# Nanobody variants against bacterial ribonuclease H

The target is bacterial ribonuclease H.

Target sequence: MTLPLVHIYCDGACSPNPGIGGWGSILVSPAHGHARKELSGAEPGTTNNRMELTAALMALRALKSPCQVQLFTDSQYVRNAFQEKWLDKWQRTGWKTAGRQPVQNADLWQALLEQTRVHQVSWNWVRGHSGHVENERADAMAVAARLALAAKLGR

Starting nanobody: QVQLQESGGGLVQPGGSLRLSCAASGFTLKFHNTYWVRQAPGEGREWVSVITKDRGLKYYADSVKGRFTIARDNVKNTLYLLMDSLKSDDTAVYYCAAEAYNKREGEVETHWGQGTQVTVSS

In silico complex, binder last:
Amino acid sequence: MTLPLVHIYCDGACSPNPGIGGWGSILVSPAHGHARKELSGAEPGTTNNRMELTAALMALRALKSPCQVQLFTDSQYVRNAFQEKWLDKWQRTGWKTAGRQPVQNADLWQALLEQTRVHQVSWNWVRGHSGHVENERADAMAVAARLALAAKLGR
Amino acid sequence: QVQLQESGGGLVQPGGSLRLSCAASGFTLKFHNTYWVRQAPGEGREWVSVITKDRGLKYYADSVKGRFTIARDNVKNTLYLLMDSLKSDDTAVYYCAAEAYNKREGEVETHWGQGTQVTVSS
Repeated sequence: MTLPLVHIYCDGACSPNPGIGGWGSILVSPAHGHARKELSGAEPGTTNNRMELTAALMALRALKSPCQVQLFTDSQYVRNAFQEKWLDKWQRTGWKTAGRQPVQNADLWQALLEQTRVHQVSWNWVRGHSGHVENERADAMAVAARLALAAKLGR
Repeated sequence: QVQLQESGGGLVQPGGSLRLSCAASGFTLKFHNTYWVRQAPGEGREWVSVITKDRGLKYYADSVKGRFTIARDNVKNTLYLLMDSLKSDDTAVYYCAAEAYNKREGEVETHWGQGTQVTVSS
């Protein structure tokens, strides 16, 4: 039994950082005529790293049943967490740093890991200037979302 | 000195078209996220469209998607909003804006134009 394949392209933007941020995510189902779903949102007091995590989390939460997911992000923060095995360490330490302080963004990381128990997620690290069309669109969506919130707040 | 100067507003009938221009001086538009915001009487500001720095990716509010086009002329250092199929709901003062980065402080400031009135009335 093979899980449905979905490609997820996500990006976050926060300027200033910290400050008003936005996120954008694009879900594409290649096997079904490249069916497409776009999601975005914004938050007034956040960071780049939180928006990068939120984009991935919200896209995974939008899946209605378990999927095989190819997730594309240009976040060095997310890449480093996997490549430097931060997540393995944090789970062993109860989500504490070496100085016994709470790990930054532990709330989002824990929620994201719960999603990776439901879906088969493969992470693909893209460079932000590599010409990945869908990631560039997700970035523009994140920028638009934060600008829309800034306008609404009179900023 | 940084300045944004809008033009092209006016009175137009429903279904009509207008082109707004925003000439920039004192900085290069290409290196900034540049965008349009509008404000109808008695309403809050509504973001309309953005063209992103460098690569110039375009994104639109749902209320204008398919009817408005944002464009940037890097030679003339001018931002445009091409508005087609105008409706009474599009009546507003339209502002162009640019996010300016203060390298010494690491801060982002927004520079605004003075606004140009667009009135859609039969």

All structures and binding effects described here are predicted by computation, and none has been measured.

## CDR contacts on the target's helical face

The first mutation, D54→K in the binder's CDR2 (numbering is sequential along each chain), is predicted to hurt binding severely. D54 has no stable contact with the target, and with lysine in its place the nanobody cannot be positioned reliably. No lost contact explains the result, although a new positive charge beside the binder's R55 may contribute. The starting design remains the baseline, the best design so far.

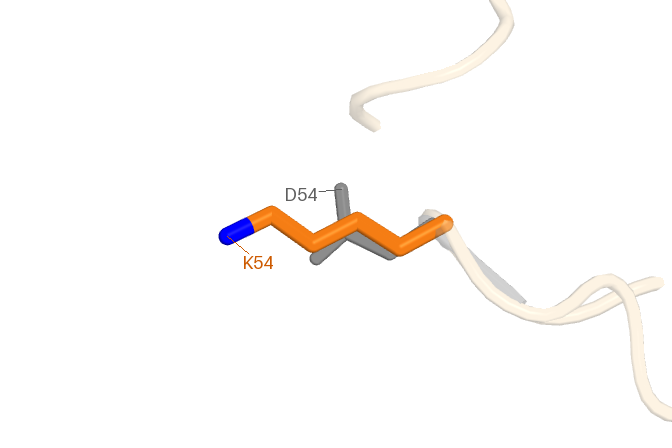
D54→K is overlaid on the earlier design's pose, with the old side chain gray and the new one orange; target residues, blue in the close-ups, are too distant to appear here. The close-ups each come from a single predicted structure, whose polar contacts are dashed; the text goes by what most predictions agree on, which may be fewer bonds.

Next to the baseline, the Y35→K variant is predicted to bind the target far worse. In the baseline, this CDR1 tyrosine rests against the target's helical residue L147, whereas the variant has no dependable binding mode. A flexible, charged lysine is probably a poor substitute for an aromatic ring against leucine.

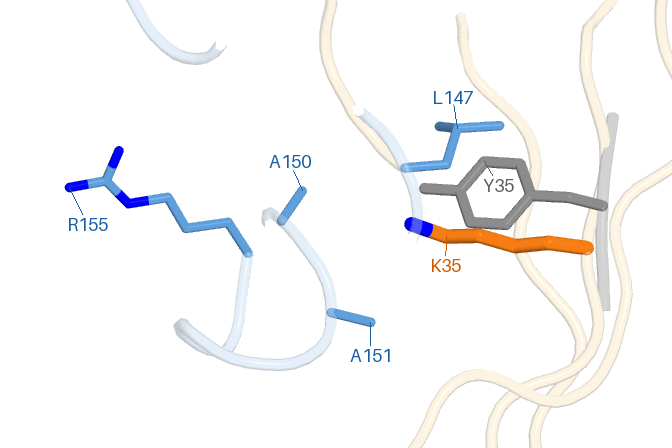
Y35→K is shown with target residues L147, A150, A151 and R155.

The combination of Y59→F in CDR2 and E99→W in CDR3 is strongly unfavorable for modelled binding. Y59 lies against the target's M141 and A144, and E99 forms a salt bridge with the target's R146. The variant yields no convincing complex. Replacing the carboxylate with a bulky indole is chemically more drastic than removing a hydroxyl, but the two effects cannot be separated here.

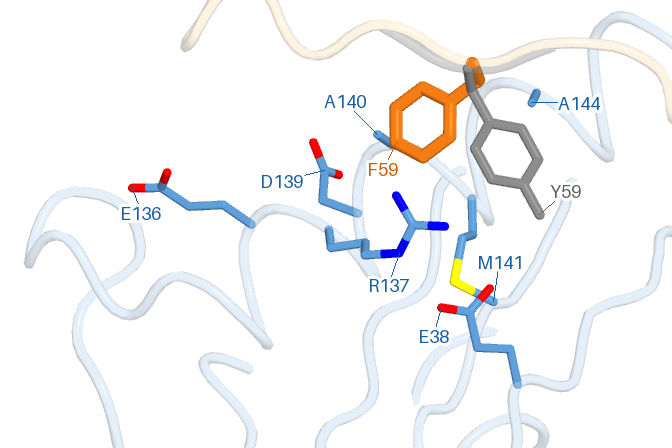
Y59→F is overlaid on the earlier design's pose, near target residues including R137, A140, M141 and A144.

The R55→V variant shows poorer predicted binding. R55, in CDR2, lies along the target's E136 and forms a salt bridge with it, whereas the short, uncharged valine only grazes that residue. Elsewhere, the binder's L57 gains contact with target R137, and its Y59 hydrogen-bonds to the same arginine and meets target A140. These additions apparently do not compensate for having valine at position 55.

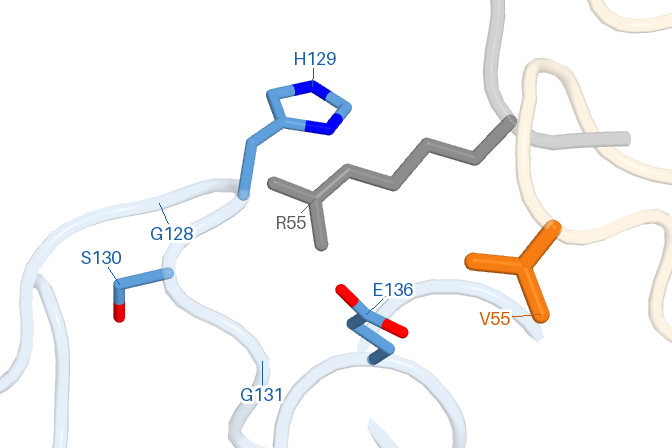
R55→V is shown with target residues G128 to G131 and E136.

For Y35→R, computed binding to the target is much lower. The ring that covers target L147 is removed, and the nanobody's placement becomes uncertain. Arginine and lysine thus behave alike at this position, which suggests that the hydrophobic patch is poorly served by a long cationic side chain.

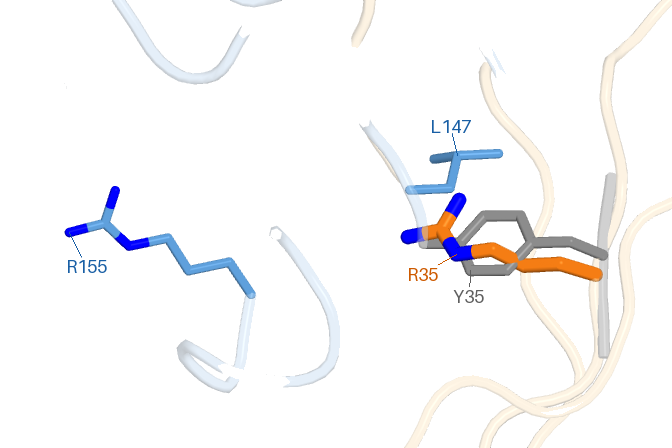
Y35→R is shown with target residues L147 and R155.

In the prediction, V50→I seems to hurt binding badly. V50, in CDR2, sits against the target's A144 and L147, and the isoleucine variant has no well-defined bound position. Because the mutation keeps the hydrophobic character and adds only one carbon, crowding against the helix is a plausible cause.

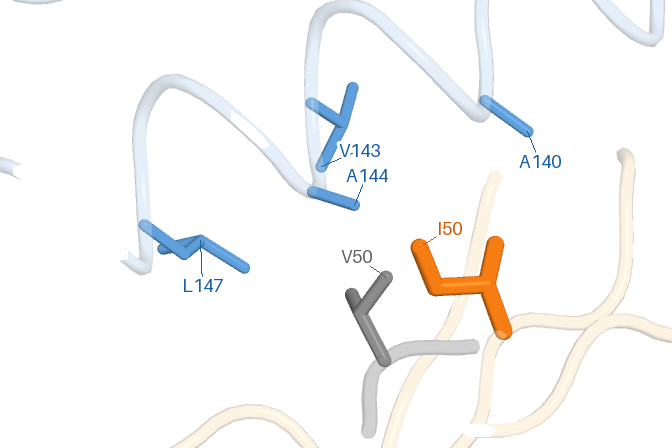
V50→I is shown with target residues A140, V143, A144 and L147.

## CDR2 and the neighboring loops

Compared with the baseline, still the starting design, the R55→G variant is expected to bind better. Glycine gives up the salt bridge to target E136 and makes no lasting contact of its own, while the binder's Y59 gains contact with target A140. Valine also loses that bridge and brings that gain, yet fares worse, so these contacts do not explain the improvement. Glycine may permit a loop conformation that arginine and the branched valine resist. R55→G is carried forward.

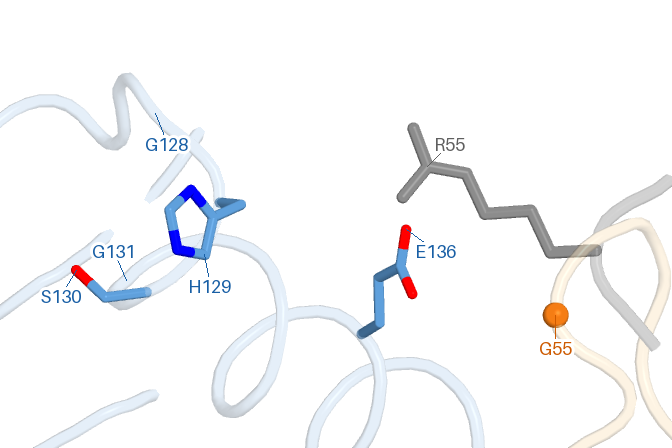
R55→G is shown with target residues G128 to G131 and E136.

Y35→R together with Y59→V is highly unfavorable for predicted binding. In the baseline, Y35 contacts target L147 and Y59 spans target A140, M141 and A144. With both replaced, no reliable complex emerges. Y35→R is already very damaging alone in the starting design and could account for the result, so little can be inferred about valine at position 59.

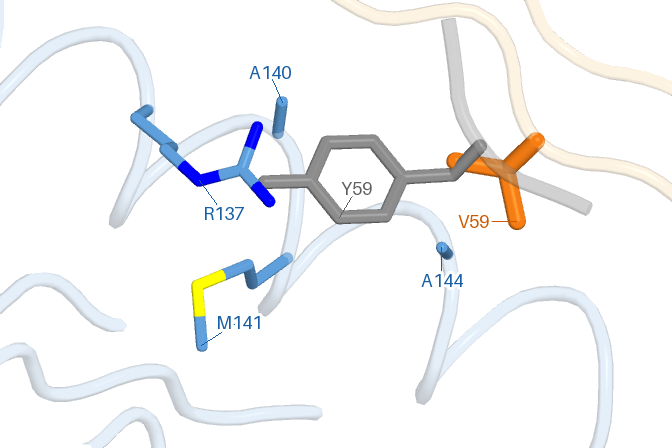
Y59→V is shown with target residues R137, A140, M141 and A144.

The variant carrying E105→K and V108→I, both in CDR3, shows poorer modelled binding. E105 lies against the target's N48 and hydrogen-bonds to it, whereas lysine keeps no regular contact with the target. V108 rests on the target's S15, which isoleucine only brushes. Lysine cannot accept a hydrogen bond as glutamate does, which offers one explanation, but this variant isolates neither mutation.

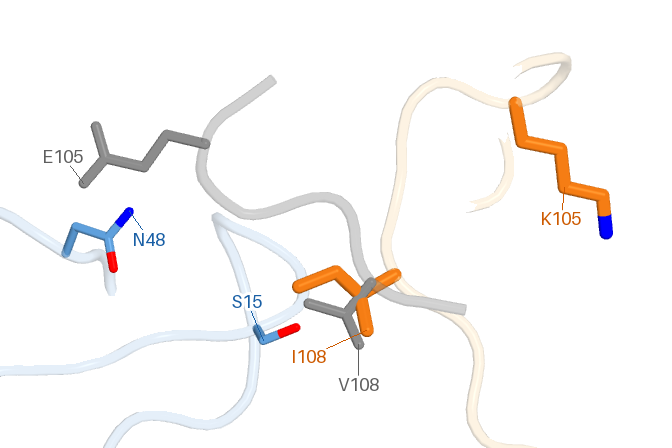
V108→I and E105→K are shown with target residues S15 and N48.

For Y59→L, predicted binding to the target is higher. Leucine covers the same target residues as tyrosine, namely A140, M141 and A144, while the binder's V50 loses its contact with A144. With no new partner to explain the gain, the likely reason is fit: a smaller aliphatic side chain may sit more comfortably on this nonpolar patch of alanine and methionine. Y59→L joins R55→G in the baseline.

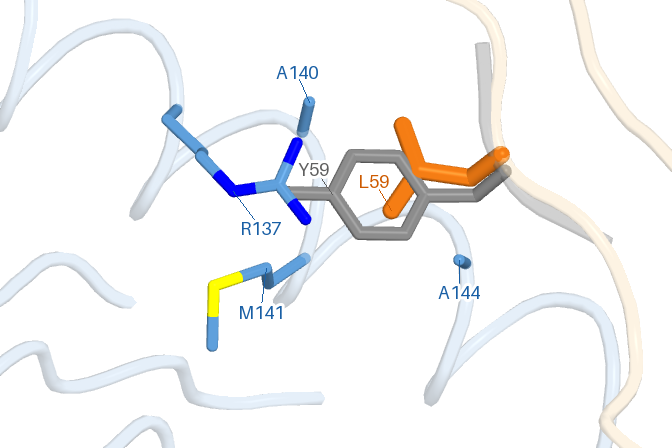
Y59→L is shown with target residues R137, A140, M141 and A144.

## Binder position 54 and CDR1

Pairing N33→F in CDR1 with D54→F in CDR2 appears to weaken computed binding greatly. N33 makes only glancing contact with the target's V143 and R146, as D54 now does with the target's H129. The double variant cannot be placed on the target with any certainty. One or both sites may lack room for a phenyl ring, but the responsible mutation is not identified.

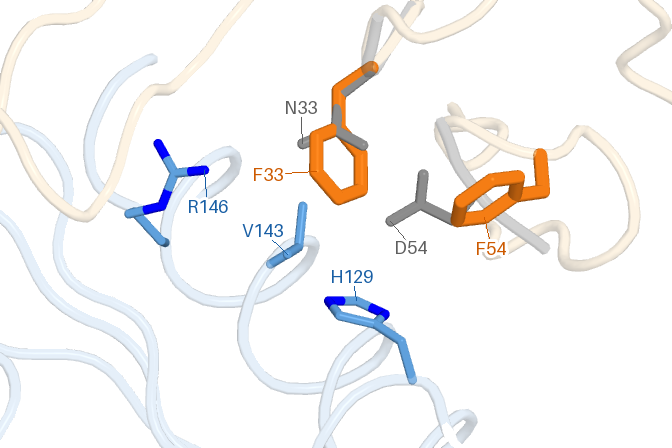
N33→F and D54→F are overlaid on the earlier design's pose, with target residues H129, V143 and R146.

Relative to the baseline, the variant with F31→K and D54→K is predicted to bind better. Position 31, in CDR1, has no persistent target contact as either residue. At position 54, the aspartate only skims target H129, whereas lysine forms salt bridges with target D11 and D74 and lies against target E136 and D139. The binder's T52 also gains contact with target V143, while its framework residue V37 loses contact with target A151.

A positive charge suits this acidic cluster, but the gain belongs to the pair of mutations. D54→K alone is strongly detrimental in the starting design, so its effect seems to depend on context, perhaps on having glycine instead of arginine next to it. Both mutations enter the baseline.

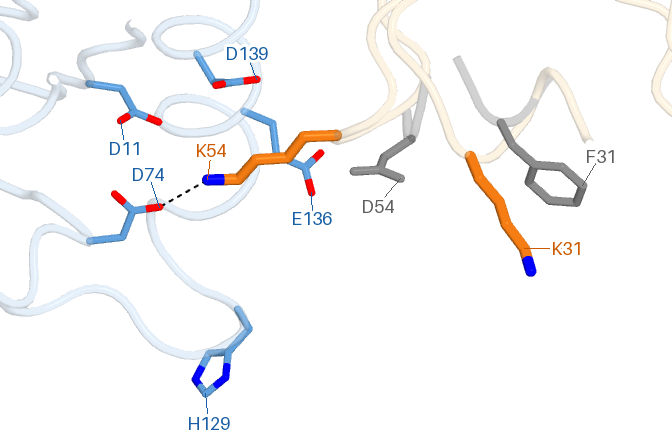
D54→K and F31→K are shown with target residues D11, D74, H129, E136 and D139.

K54→V is roughly neutral for predicted binding. Valine gives up the salt bridges to target D11 and D74 and instead sits against target H129 and E136. The bridges therefore appear dispensable, possibly because the cost of stripping water from the charged groups offsets much of their attraction, leaving a small nonpolar contact about as useful. The baseline keeps K54.

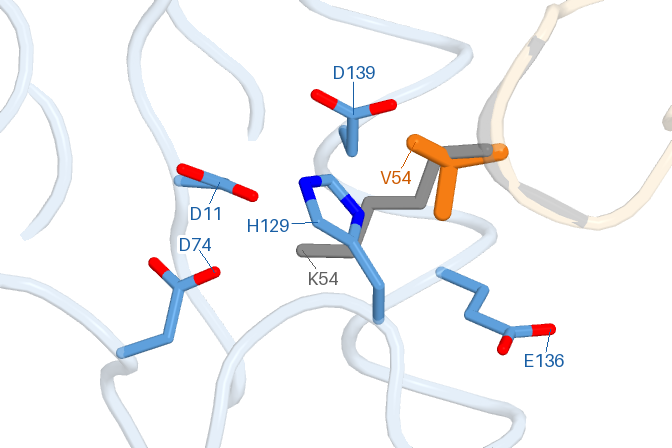
K54→V is shown with target residues D11, D74, H129, E136 and D139.

## CDR2 along the target helix

The L57→F variant shows much poorer computed binding. L57 lies across the target's E136, R137 and A140. Phenylalanine keeps E136 and R137 but trades A140 for target V133, and the binder's K54 loses both its salt bridge to target D74 and its contact with E136. The larger ring probably shifts how the loop sits on the helix. Since K54→V is tolerated, the lost bridge alone is unlikely to explain so large a decline.

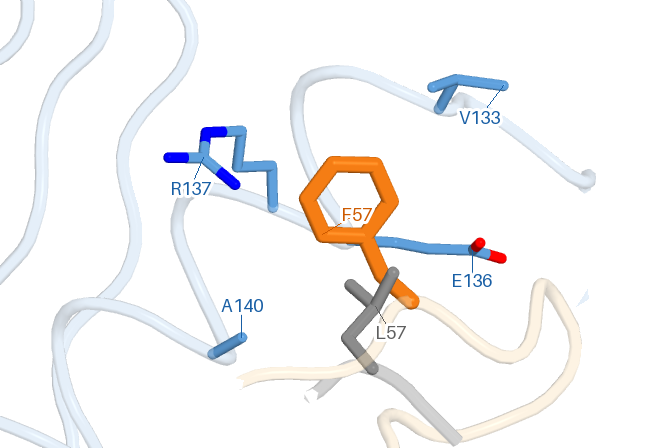
L57→F is shown with target residues V133, E136, R137 and A140.

For the reversion L59→Y, modelled binding is lower. Tyrosine contacts target A140, M141 and A144, as leucine does, and the binder's framework residue R45 gains a hydrogen bond to the backbone of target R155. These contacts do not account for the loss. The result does agree with the earlier comparison at this position, supporting a better fit for leucine in both backgrounds, and L59 is retained.

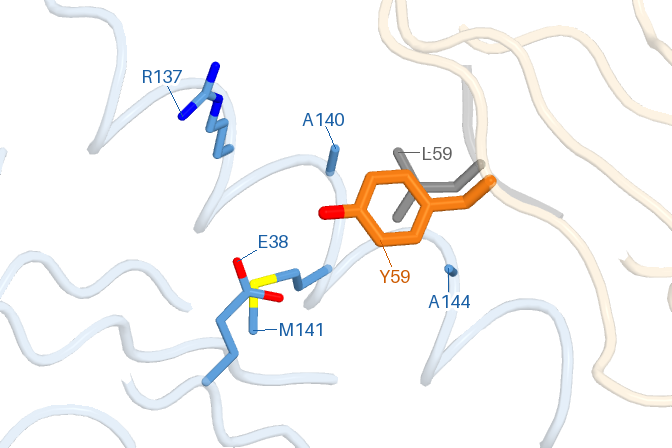
L59→Y is shown with target residues E38, R137, A140, M141 and A144.

## The CDR3 contacts

On its own, V108→I seems binding-neutral in the prediction. In the current baseline, valine has only marginal contact with the target's S15, and the same holds for isoleucine, so there is probably room for the extra carbon. This points to E105→K as the likelier cause of the earlier paired loss, although the baseline has changed since then. V108 is kept.

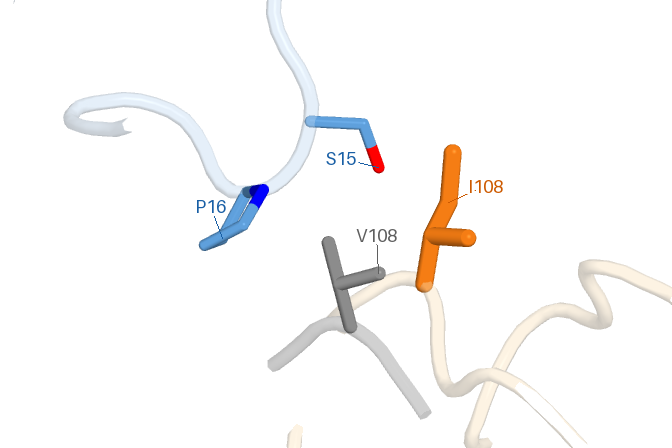
V108→I is shown with target residues S15 and P16.

Next to the baseline, the E99→M variant is predicted to bind far worse. Methionine cannot reproduce the salt bridge between E99 and the target's R146, and no trustworthy bound arrangement is found. Because methionine is close to glutamate in size, the negative charge is probably what matters. The earlier variant containing E99→W is consistent with this reading, and E99 stays.

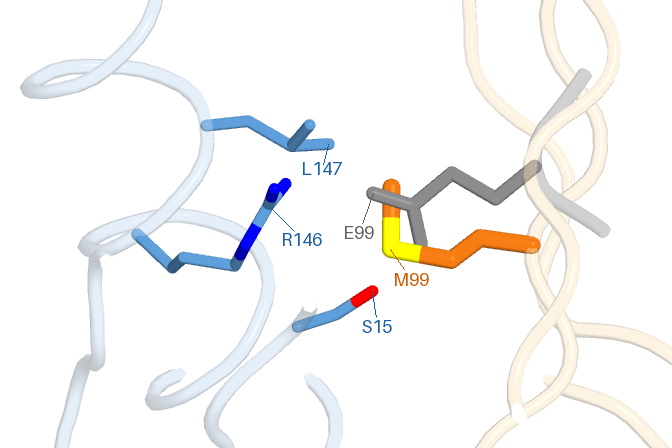
E99→M is shown with target residues S15, R146 and L147.

## The complete interface

The best design of the series carries F31→K, D54→K, R55→G and Y59→L. It is predicted to bind far better than the starting nanobody, and its interface is modelled with confidence.

Final nanobody: QVQLQESGGGLVQPGGSLRLSCAASGFTLKKHNTYWVRQAPGEGREWVSVITKKGGLKLYADSVKGRFTIARDNVKNTLYLLMDSLKSDDTAVYYCAAEAYNKREGEVETHWGQGTQVTVSS

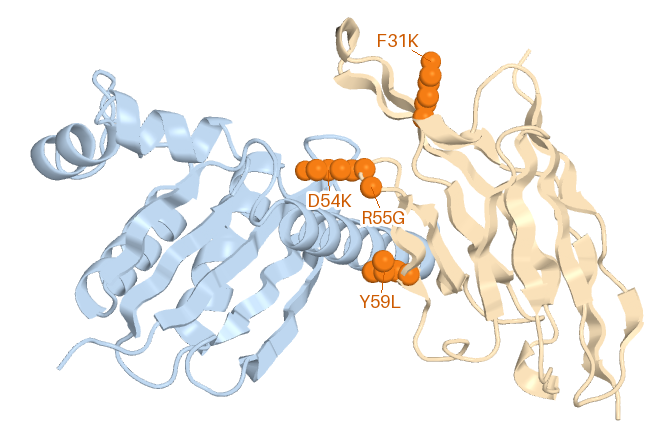
The whole final complex is shown with the target pale blue, the binder pale orange and the side chains that differ from the start as orange spheres.

The predictions favor a binder that covers the target's helical face from E136 to A151 with closely fitted, mostly nonpolar side chains. The binder's Y35 and V50 meet target L147, its T52 meets target A140 and V143, and its leucines at 57 and 59 together cover the stretch from E136 to A144. In the framework, W47 lies on target A144, L147 and A148, and R45 lies on target A151. T52, W47 and R45 are never varied, so their preferences are unknown.

Among the charged contacts, the binder's E99 opposite target R146 has the clearest support, and there is weaker evidence for keeping its E105. Binder position 55 does best as glycine, even at the cost of a salt bridge. In the final background, position 54 accepts lysine or valine about equally beside the target's acidic cluster, and the separate contribution of the binder's K31 is unresolved.

The predictions disfavor a positive charge at binder position 35, loss of the acid at 99, valine at 55 and paired phenylalanines at 33 and 54. They also disfavor extra bulk against the helix, where valine is preferred to isoleucine at 50, leucine to phenylalanine at 57, and leucine to tyrosine at 59.